# Editing a nanobody against a bacterial cupin domain protein

The starting design was a 113-residue nanobody modelled against a bacterial cupin domain-containing protein, where it sat across a patch of strands and adjoining loops.

Target sequence: MLERIDTPRTDKPWGYELLIAKTEVYVGKVLHVTAGQTLSLQYHERKDETIYLHHGEAVMVYHDDNGKPGECAMKPGDSFHIPPHSVHRLVAVGDCDFFEVSTPQLDDVVRLQDQYGRQGTVAP

Starting nanobody: DVQLQASGGGSVQAGGSLRLSCVASQNLDDFVWVGWYRQVPGSQRERVALIVFSYKSYAGSVEGRFTISRDNAKNSIYLQMNNLKPEDSAVYYCRARDNNSYWGQGTQVTVSS

Folding the sequences together gives this model.
Amino acid sequence: MLERIDTPRTDKPWGYELLIAKTEVYVGKVLHVTAGQTLSLQYHERKDETIYLHHGEAVMVYHDDNGKPGECAMKPGDSFHIPPHSVHRLVAVGDCDFFEVSTPQLDDVVRLQDQYGRQGTVAP
Amino acid sequence: DVQLQASGGGSVQAGGSLRLSCVASQNLDDFVWVGWYRQVPGSQRERVALIVFSYKSYAGSVEGRFTISRDNAKNSIYLQMNNLKPEDSAVYYCRARDNNSYWGQGTQVTVSS
């Protein structure tokens, strides 16, 4: 049966996110990140996700298979698959809208570095 | 405390060039990103160029004319500005970001027709 749903907003130090879909098997979010902000350097233990840049300009910072830091530019239309245990961080060069689709583990984050004082926590 | 010292501003004719320099008080690798902003009176500061690791990004209005670079041995960030236009006239600020945001003092660039 077709159902209208709410899209809860969660404010973050870097902008906000909208939870646009949540089922037992998938989650969808919009992340709005303001220019110059950086998300946590983090990984997930079980969450498998894809991040898509819809608008803006960003850099995906990551650790390669040897644990060395790397970066990839993102322009609108670019996507990254982020499997569990992949260390990653988004850096917004301009105002960005990202779409995240993932498996349903909403609290599954391990922060290694956080520009906002949340290292090692699962808090939003 | 992080200190950023910007220099190299001045007056030039349209079509001319200037090179801005910014010296940081610590290693540039300590920052998530570094860059240059500019401000005309009555407007907010706007991004001109950034470096995130080795990735360089430019505002559309300066792309192809300006080049950002860095020299980690000298803790220095540069902005080479070529083919300058009157609309490039502004106070230019260097900026660095870690857990905090740090700004240099401004250096005036004036481009005459």

All structures and effects described here came from computation, with no experimental measurement. Residues are numbered sequentially along each chain, not by an antibody scheme.

CDR2 supplied much of the starting interface. Its Leu50, Val52, Phe53 and Tyr55 covered a hydrophobic surface formed by target Val93, Val59, Val61 and Ala73. Binder Ser54 hydrogen-bonded to target Glu71, and binder Tyr55 and Ser57 to target Glu57, which also formed a salt bridge with the nanobody's framework Arg47. Trp33 of CDR1 lay against target Gly36 and bonded to its backbone, while CDR3 reached target Gln115 through the backbone of Asn99. This design served as the first lead.

## Design 1: Ser54 to Tyr

Binder Ser54, in CDR2, held target Glu71 through backbone and side-chain hydrogen bonds. The tyrosine variant was predicted to engage the target about as strongly as the current lead, so the serine stayed.

The ring rested against Glu71 in place of those bonds. Binder Tyr55 also gained contact with that glutamate, while binder Phe53 left target Val61. The gains and losses probably cancelled.

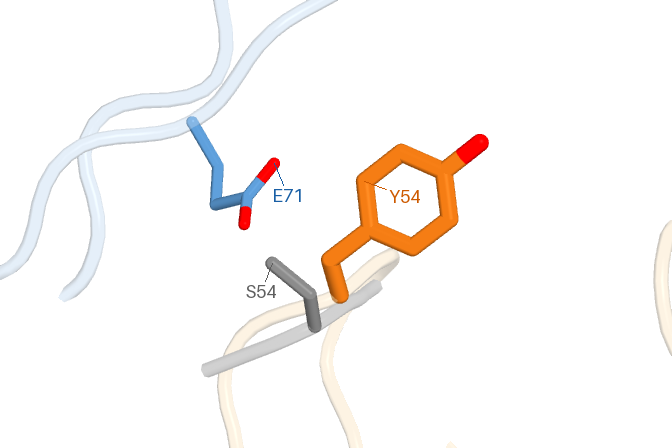
Binder Ser54 (gray) to Tyr (orange), with target Glu71 in blue. Here and below, any dashes link polar atoms that lie close in one sampled model; only those that persist from model to model count as bonds in the text.

## Design 2: Leu50 to Thr

Leu50 of CDR2, which leaned on target Val93, was changed to threonine. The prediction flagged a possible loss of affinity, and the edit was dropped.

The variant could not be placed reliably on the target. A shorter, more polar side chain would plausibly cover the valine less well.

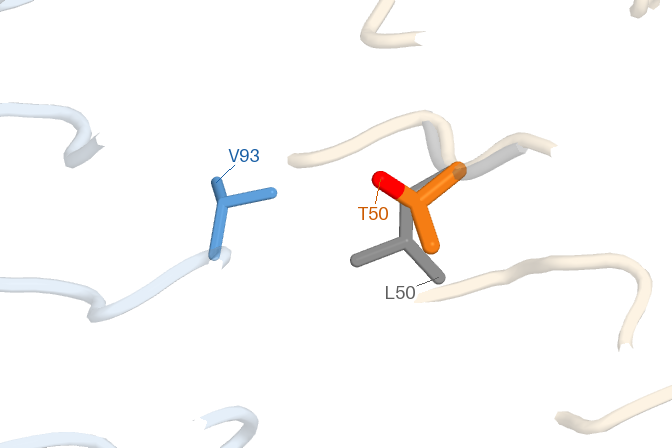
Leu50 to Thr, overlaid on the earlier design's pose, with target Val93.

## Design 3: Val52 to Tyr

Binder Val52, seated against target Val59, became tyrosine. With this CDR2 edit the nanobody was expected to bind more loosely, and the current lead stood.

No trustworthy pose emerged. My reading is that a large ring with a polar tip was hard to fit where a compact valine had met the hydrophobic strands.

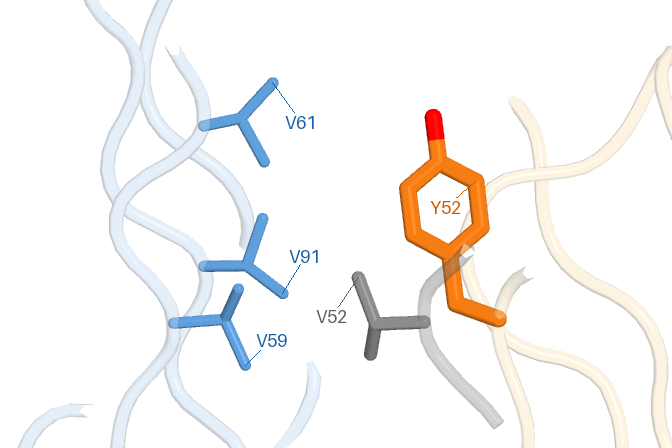
Val52 to Tyr, laid onto the earlier design's pose, with target Val59, Val61 and Val91.

## Design 4: Arg97 to Trp

Arg97 of CDR3 only grazed target Gly36, Gln37, Gln115 and Tyr116. The tryptophan variant was predicted to engage the target more strongly and became the current lead.

Trp97 settled against target Gln37, and binder Asn99 gained a hydrogen bond to target Thr38. The broad, rigid indole probably gave this loop a better resting surface than the flexible arginine had.

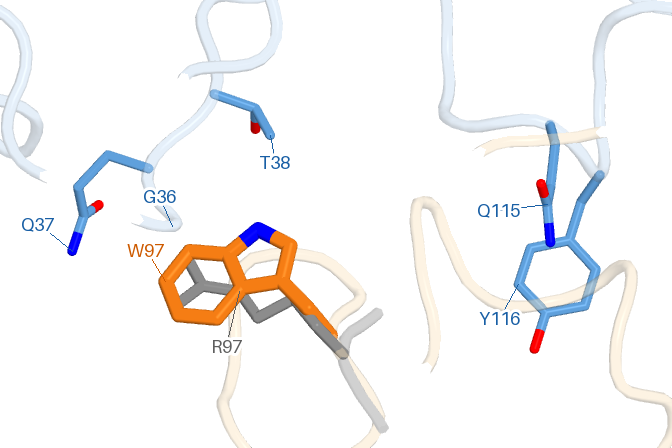
Arg97 to Trp, with target Gly36, Gln37, Thr38, Gln115 and Tyr116.

## Design 5: Asp98 to Arg

Next along CDR3, Asp98 had no persistent contact with the target and was replaced by arginine. The calculation pointed to a large loss of affinity, so the aspartate was retained.

The variant's placement was too uncertain to assign contacts. Reversing the charge and adding bulk may have disturbed the loop carrying Trp97 and Asn99.

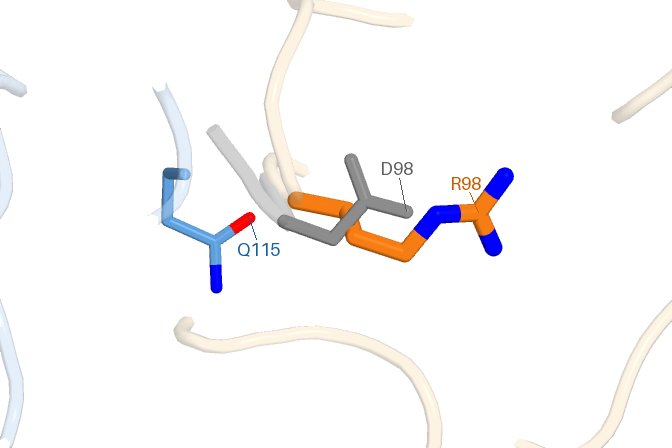
Asp98 to Arg, with target Gln115.

## Design 6: Asn99 to Asp

Binder Asn99, now hydrogen-bonded to target Thr38, was changed to aspartate. Modelled binding was tighter, and this design, carrying Trp97 and Asp99, became the current lead.

Asp99 kept the bond to Thr38 and added a salt bridge with target Arg89. Aspartate has nearly the shape of asparagine, so the benefit most likely came from placing a negative charge beside the arginine while preserving the fit.

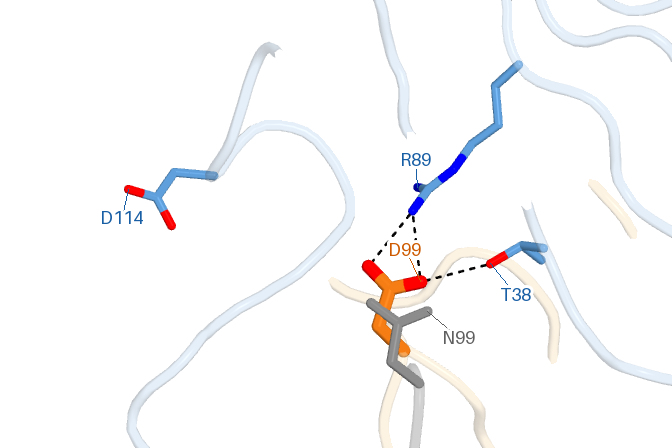
Asn99 to Asp, with target Thr38, Arg89 and Asp114.

## Design 7: Leu50 to Lys

Binder Leu50 still lay against target Val93 when lysine was put in its place. This variant was predicted to engage the target far less strongly than the current lead and was discarded.

As with threonine, there was no dependable pose. Both results suggested a need for a hydrophobic side chain here, and the cost of burying a charge could explain the larger loss with lysine.

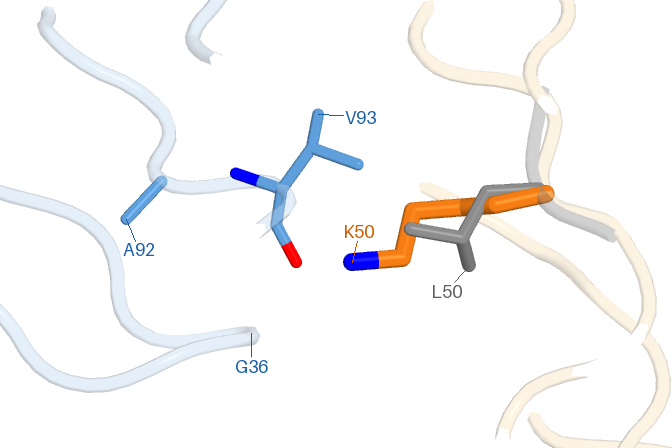
Leu50 to Lys, superimposed on the earlier design's pose, with target Gly36, Ala92 and Val93.

## Design 8: Asn100 to Met

Asn100 of CDR3, which had no regular partner on the target, became methionine. The prediction flagged a possible drop in affinity, and the edit was not kept.

Methionine found no partner either, but the nanobody shifted. Binder Trp33 traded its bond to target Gly36 for one to Thr38 and met target Val91 and Val93. Meanwhile binder Val52 left target Val59, and binder Trp97 left target Gln37. The effect seemed indirect, perhaps transmitted through the shape of CDR3.

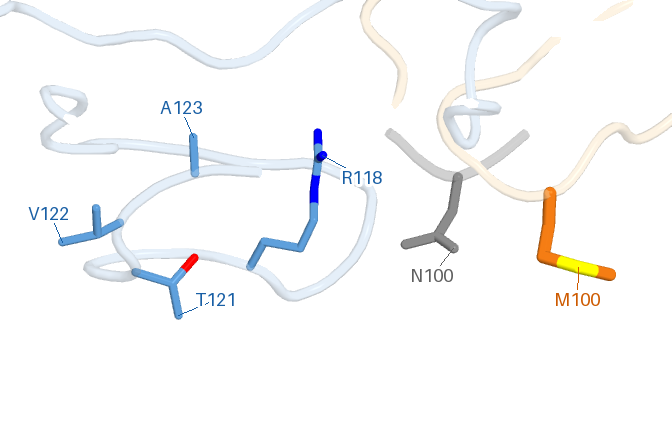
Asn100 to Met, with target Arg118, Thr121, Val122 and Ala123.

## Design 9: Trp97 to Thr

In the current lead, binder Trp97 lay on target Gln37 and also hydrogen-bonded to Thr38. With threonine there, the nanobody was expected to bind more loosely, so tryptophan remained.

Thr97 merely brushed target Thr38 and Gln115, and the pose moved. Binder Trp33 switched its bond from target Gly36 to Thr38, while binder Asp99 lost its own bond to Thr38 and came against target Gln115. Given the earlier result with arginine, the indole appeared to help seat the nanobody on this loop.

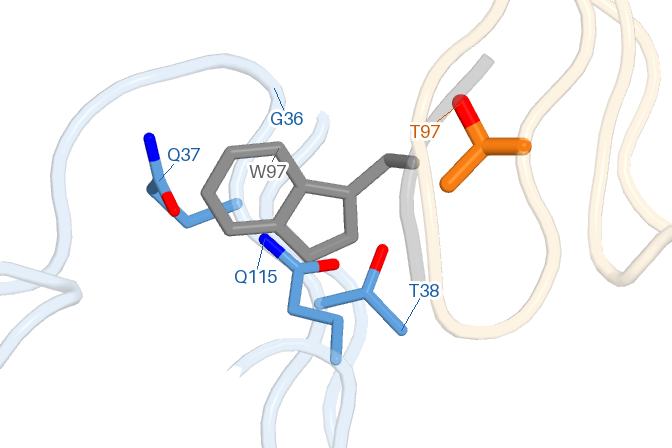
Trp97 to Thr, with target Gly36, Gln37, Thr38 and Gln115.

## Design 10: Asn100 to Tyr

Binder Asn100, without a lasting target contact, was this time changed to tyrosine. The variant was computed to engage the target much less strongly than the current lead and was set aside.

Tyr100 made no stable contact of its own. Binder Trp97 slid from target Gln37 onto Thr38, and the hydrogen bonds from binder Trp33 and Asp99 to target Gly36 and Thr38, respectively, disappeared. Both larger replacements had thus disturbed contacts with the same target loop, suggesting that asparagine supported a favorable CDR3 conformation.

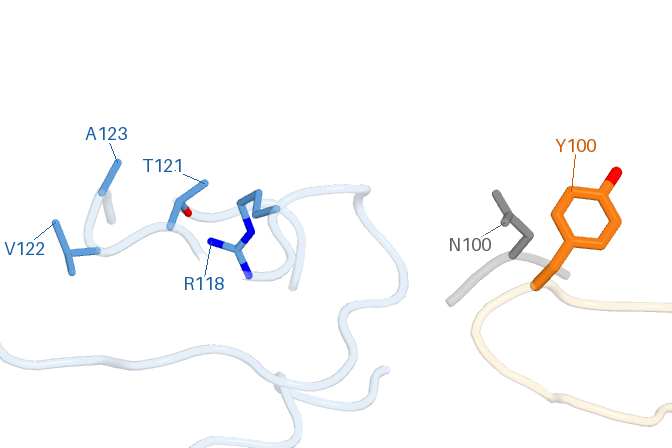
Asn100 to Tyr, with target Arg118, Thr121, Val122 and Ala123.

## Design 11: Gln26 to Tyr

Gln26 of CDR1, in glancing contact with target Arg118, was replaced by tyrosine. The calculation signalled a steep fall in affinity, and the current lead was unchanged.

The variant had no well-defined placement, and so faint an original contact did not explain so large an effect.

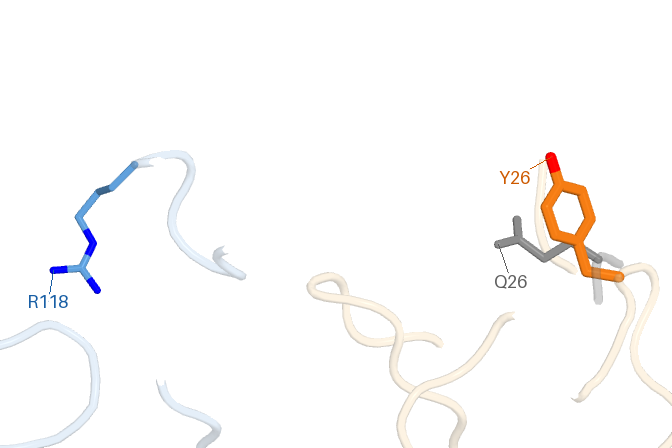
Gln26 to Tyr, with target Arg118.

## Design 12: Tyr102 to Leu

Tyr102, at the end of CDR3, made no sustained target contact and was changed to leucine. Predicted binding was looser, so the tyrosine stayed.

Leu102 also lacked a partner, yet the nanobody moved much as it had with Met100. Binder Trp33 gave up its bond to target Gly36 for contacts with Thr38, Val91 and Val93, while binder Val52 and Trp97 came off target Val59 and Gln37, respectively. The aromatic ring may have braced the base of CDR3.

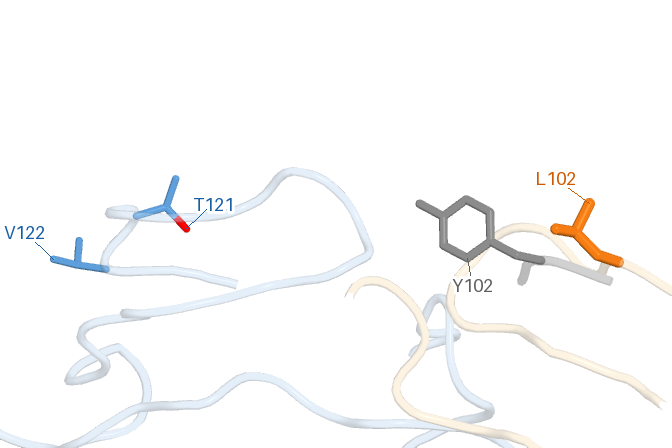
Tyr102 to Leu, with target Thr121 and Val122.

## Design 13: Ser57 to Gln

Binder Ser57, in CDR2, hydrogen-bonded to target Glu57. The glutamine variant was predicted to hold the target far more weakly than the current lead and went no further.

No reliable pose was obtained. Glutamine can also donate a hydrogen bond, so the likelier problem was its length, at a spot where a short serine already reached the carboxylate.

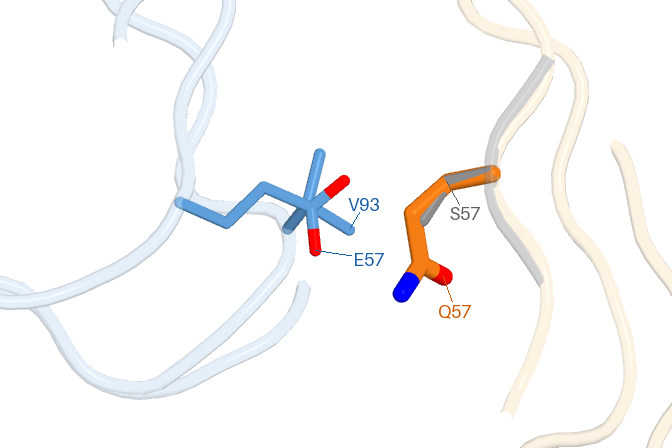
Ser57 to Gln, overlaid on the earlier design's pose, with target Glu57 and Val93.

## Design 14: Asp98 to Asn

Binder Asp98, which in the current lead just skimmed target Tyr116 and Arg118, became asparagine. The prediction flagged a possible affinity loss, and aspartate was again retained.

Asn98 had no consistent target contact. Since removing the charge was unfavorable and reversing it on an earlier lead had been more so, the negative charge probably mattered, either for loop shape or through a loose attraction to target Arg118.

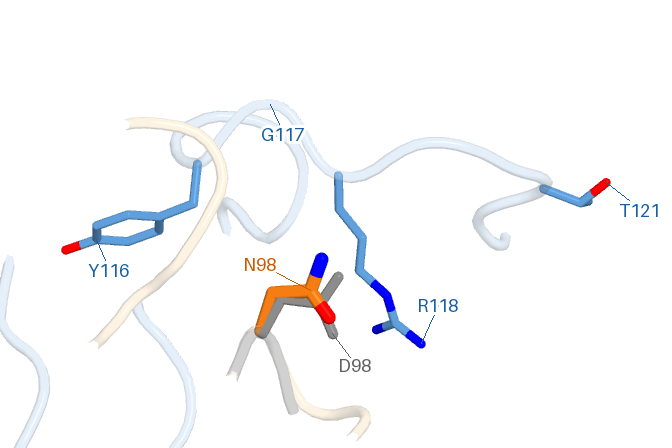
Asp98 to Asn, with target Tyr116, Gly117, Arg118 and Thr121.

## Design 15: Phe53 to Met

Phe53 of CDR2 rested against target Val61, Pro69, Glu71 and Tyr116. With methionine in its place, the nanobody was expected to bind more tightly, and Met53 joined Trp97 and Asp99 in the current lead.

Methionine kept target Val61, Pro69 and Glu71, gave up Tyr116 and picked up Gly70. Its flexible hydrophobic chain may have followed that strand more closely than a rigid ring could.

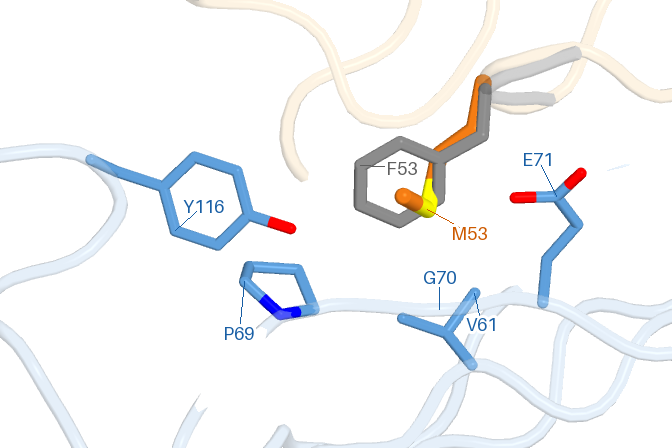
Phe53 to Met, with target Val61, Pro69, Gly70, Glu71 and Tyr116.

## Design 16: Trp33 to Leu

Trp33 of CDR1 lay over target Gly36 and hydrogen-bonded to its backbone. The leucine variant was predicted to engage the target far less strongly than the current lead and was rejected.

Leu33 made no lasting contact. Binder Leu50 also lost target Val93, and binder Trp97 moved from target Gln37 to Thr38. Glycine leaves its backbone accessible to a flat ring with an NH donor, and leucine, having neither feature, presumably could not anchor there.

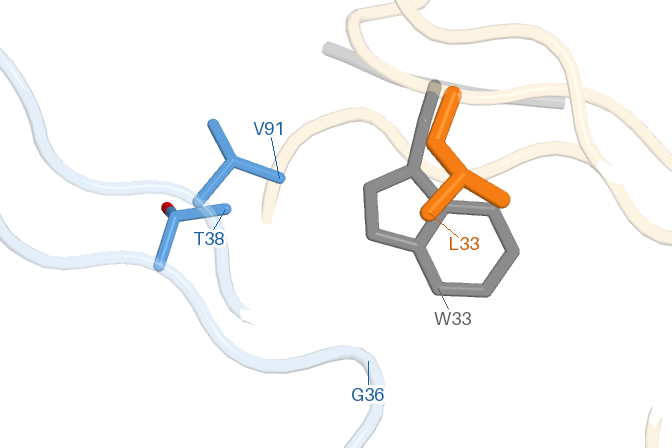
Trp33 to Leu, with target Gly36, Thr38 and Val91.

## The best design and what this target wants

Design 15 was the best overall. It combined Arg97 to Trp, Asn99 to Asp and Phe53 to Met, had a confidently modelled interface, and was predicted to bind far better than the start.

Final nanobody: DVQLQASGGGSVQAGGSLRLSCVASQNLDDFVWVGWYRQVPGSQRERVALIVMSYKSYAGSVEGRFTISRDNAKNSIYLQMNNLKPEDSAVYYCRAWDDNSYWGQGTQVTVSS

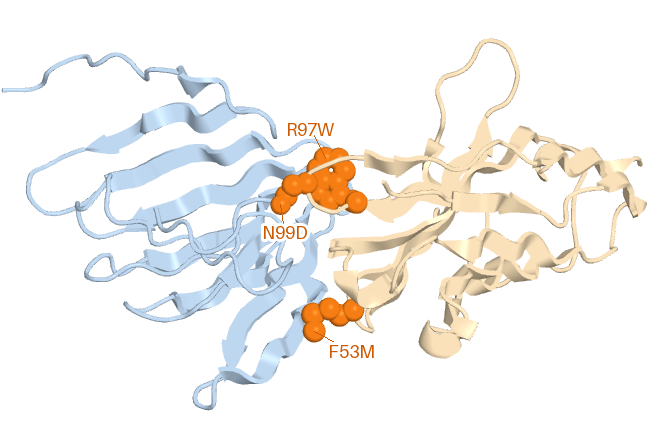
The final complex, with the target pale blue, the binder pale orange and the side chains that differ from the start as orange spheres.

On the target's valine-rich surface, the predictions favored aliphatic side chains: binder Leu50 on target Val93, Val52 on target Val59 and Val91, and a flexible Met53 along target Val61 and Pro69 to Glu71. Hydroxyls served the neighboring acids, with binder Ser54 bonding to target Glu71, and binder Tyr55 and Ser57 to target Glu57. Position 54 also tolerated tyrosine. Framework Arg47 still touched target Val93, although its starting salt bridge was absent from the final model.

At the target's Gly36 to Thr38 loop, the predictions favored tryptophans at binder positions 33 and 97, each providing a flat face and a hydrogen bond. Beside them, an aspartate at position 99 linked target Thr38 and Arg89.

They argued against polar or charged residues at binder position 50, added bulk at 52 or 57, and smaller replacements for either tryptophan. They also favored leaving binder Gln26, Asp98, Asn100 and Tyr102 alone: these made little or no contact with the target, yet every replacement tried there weakened predicted binding.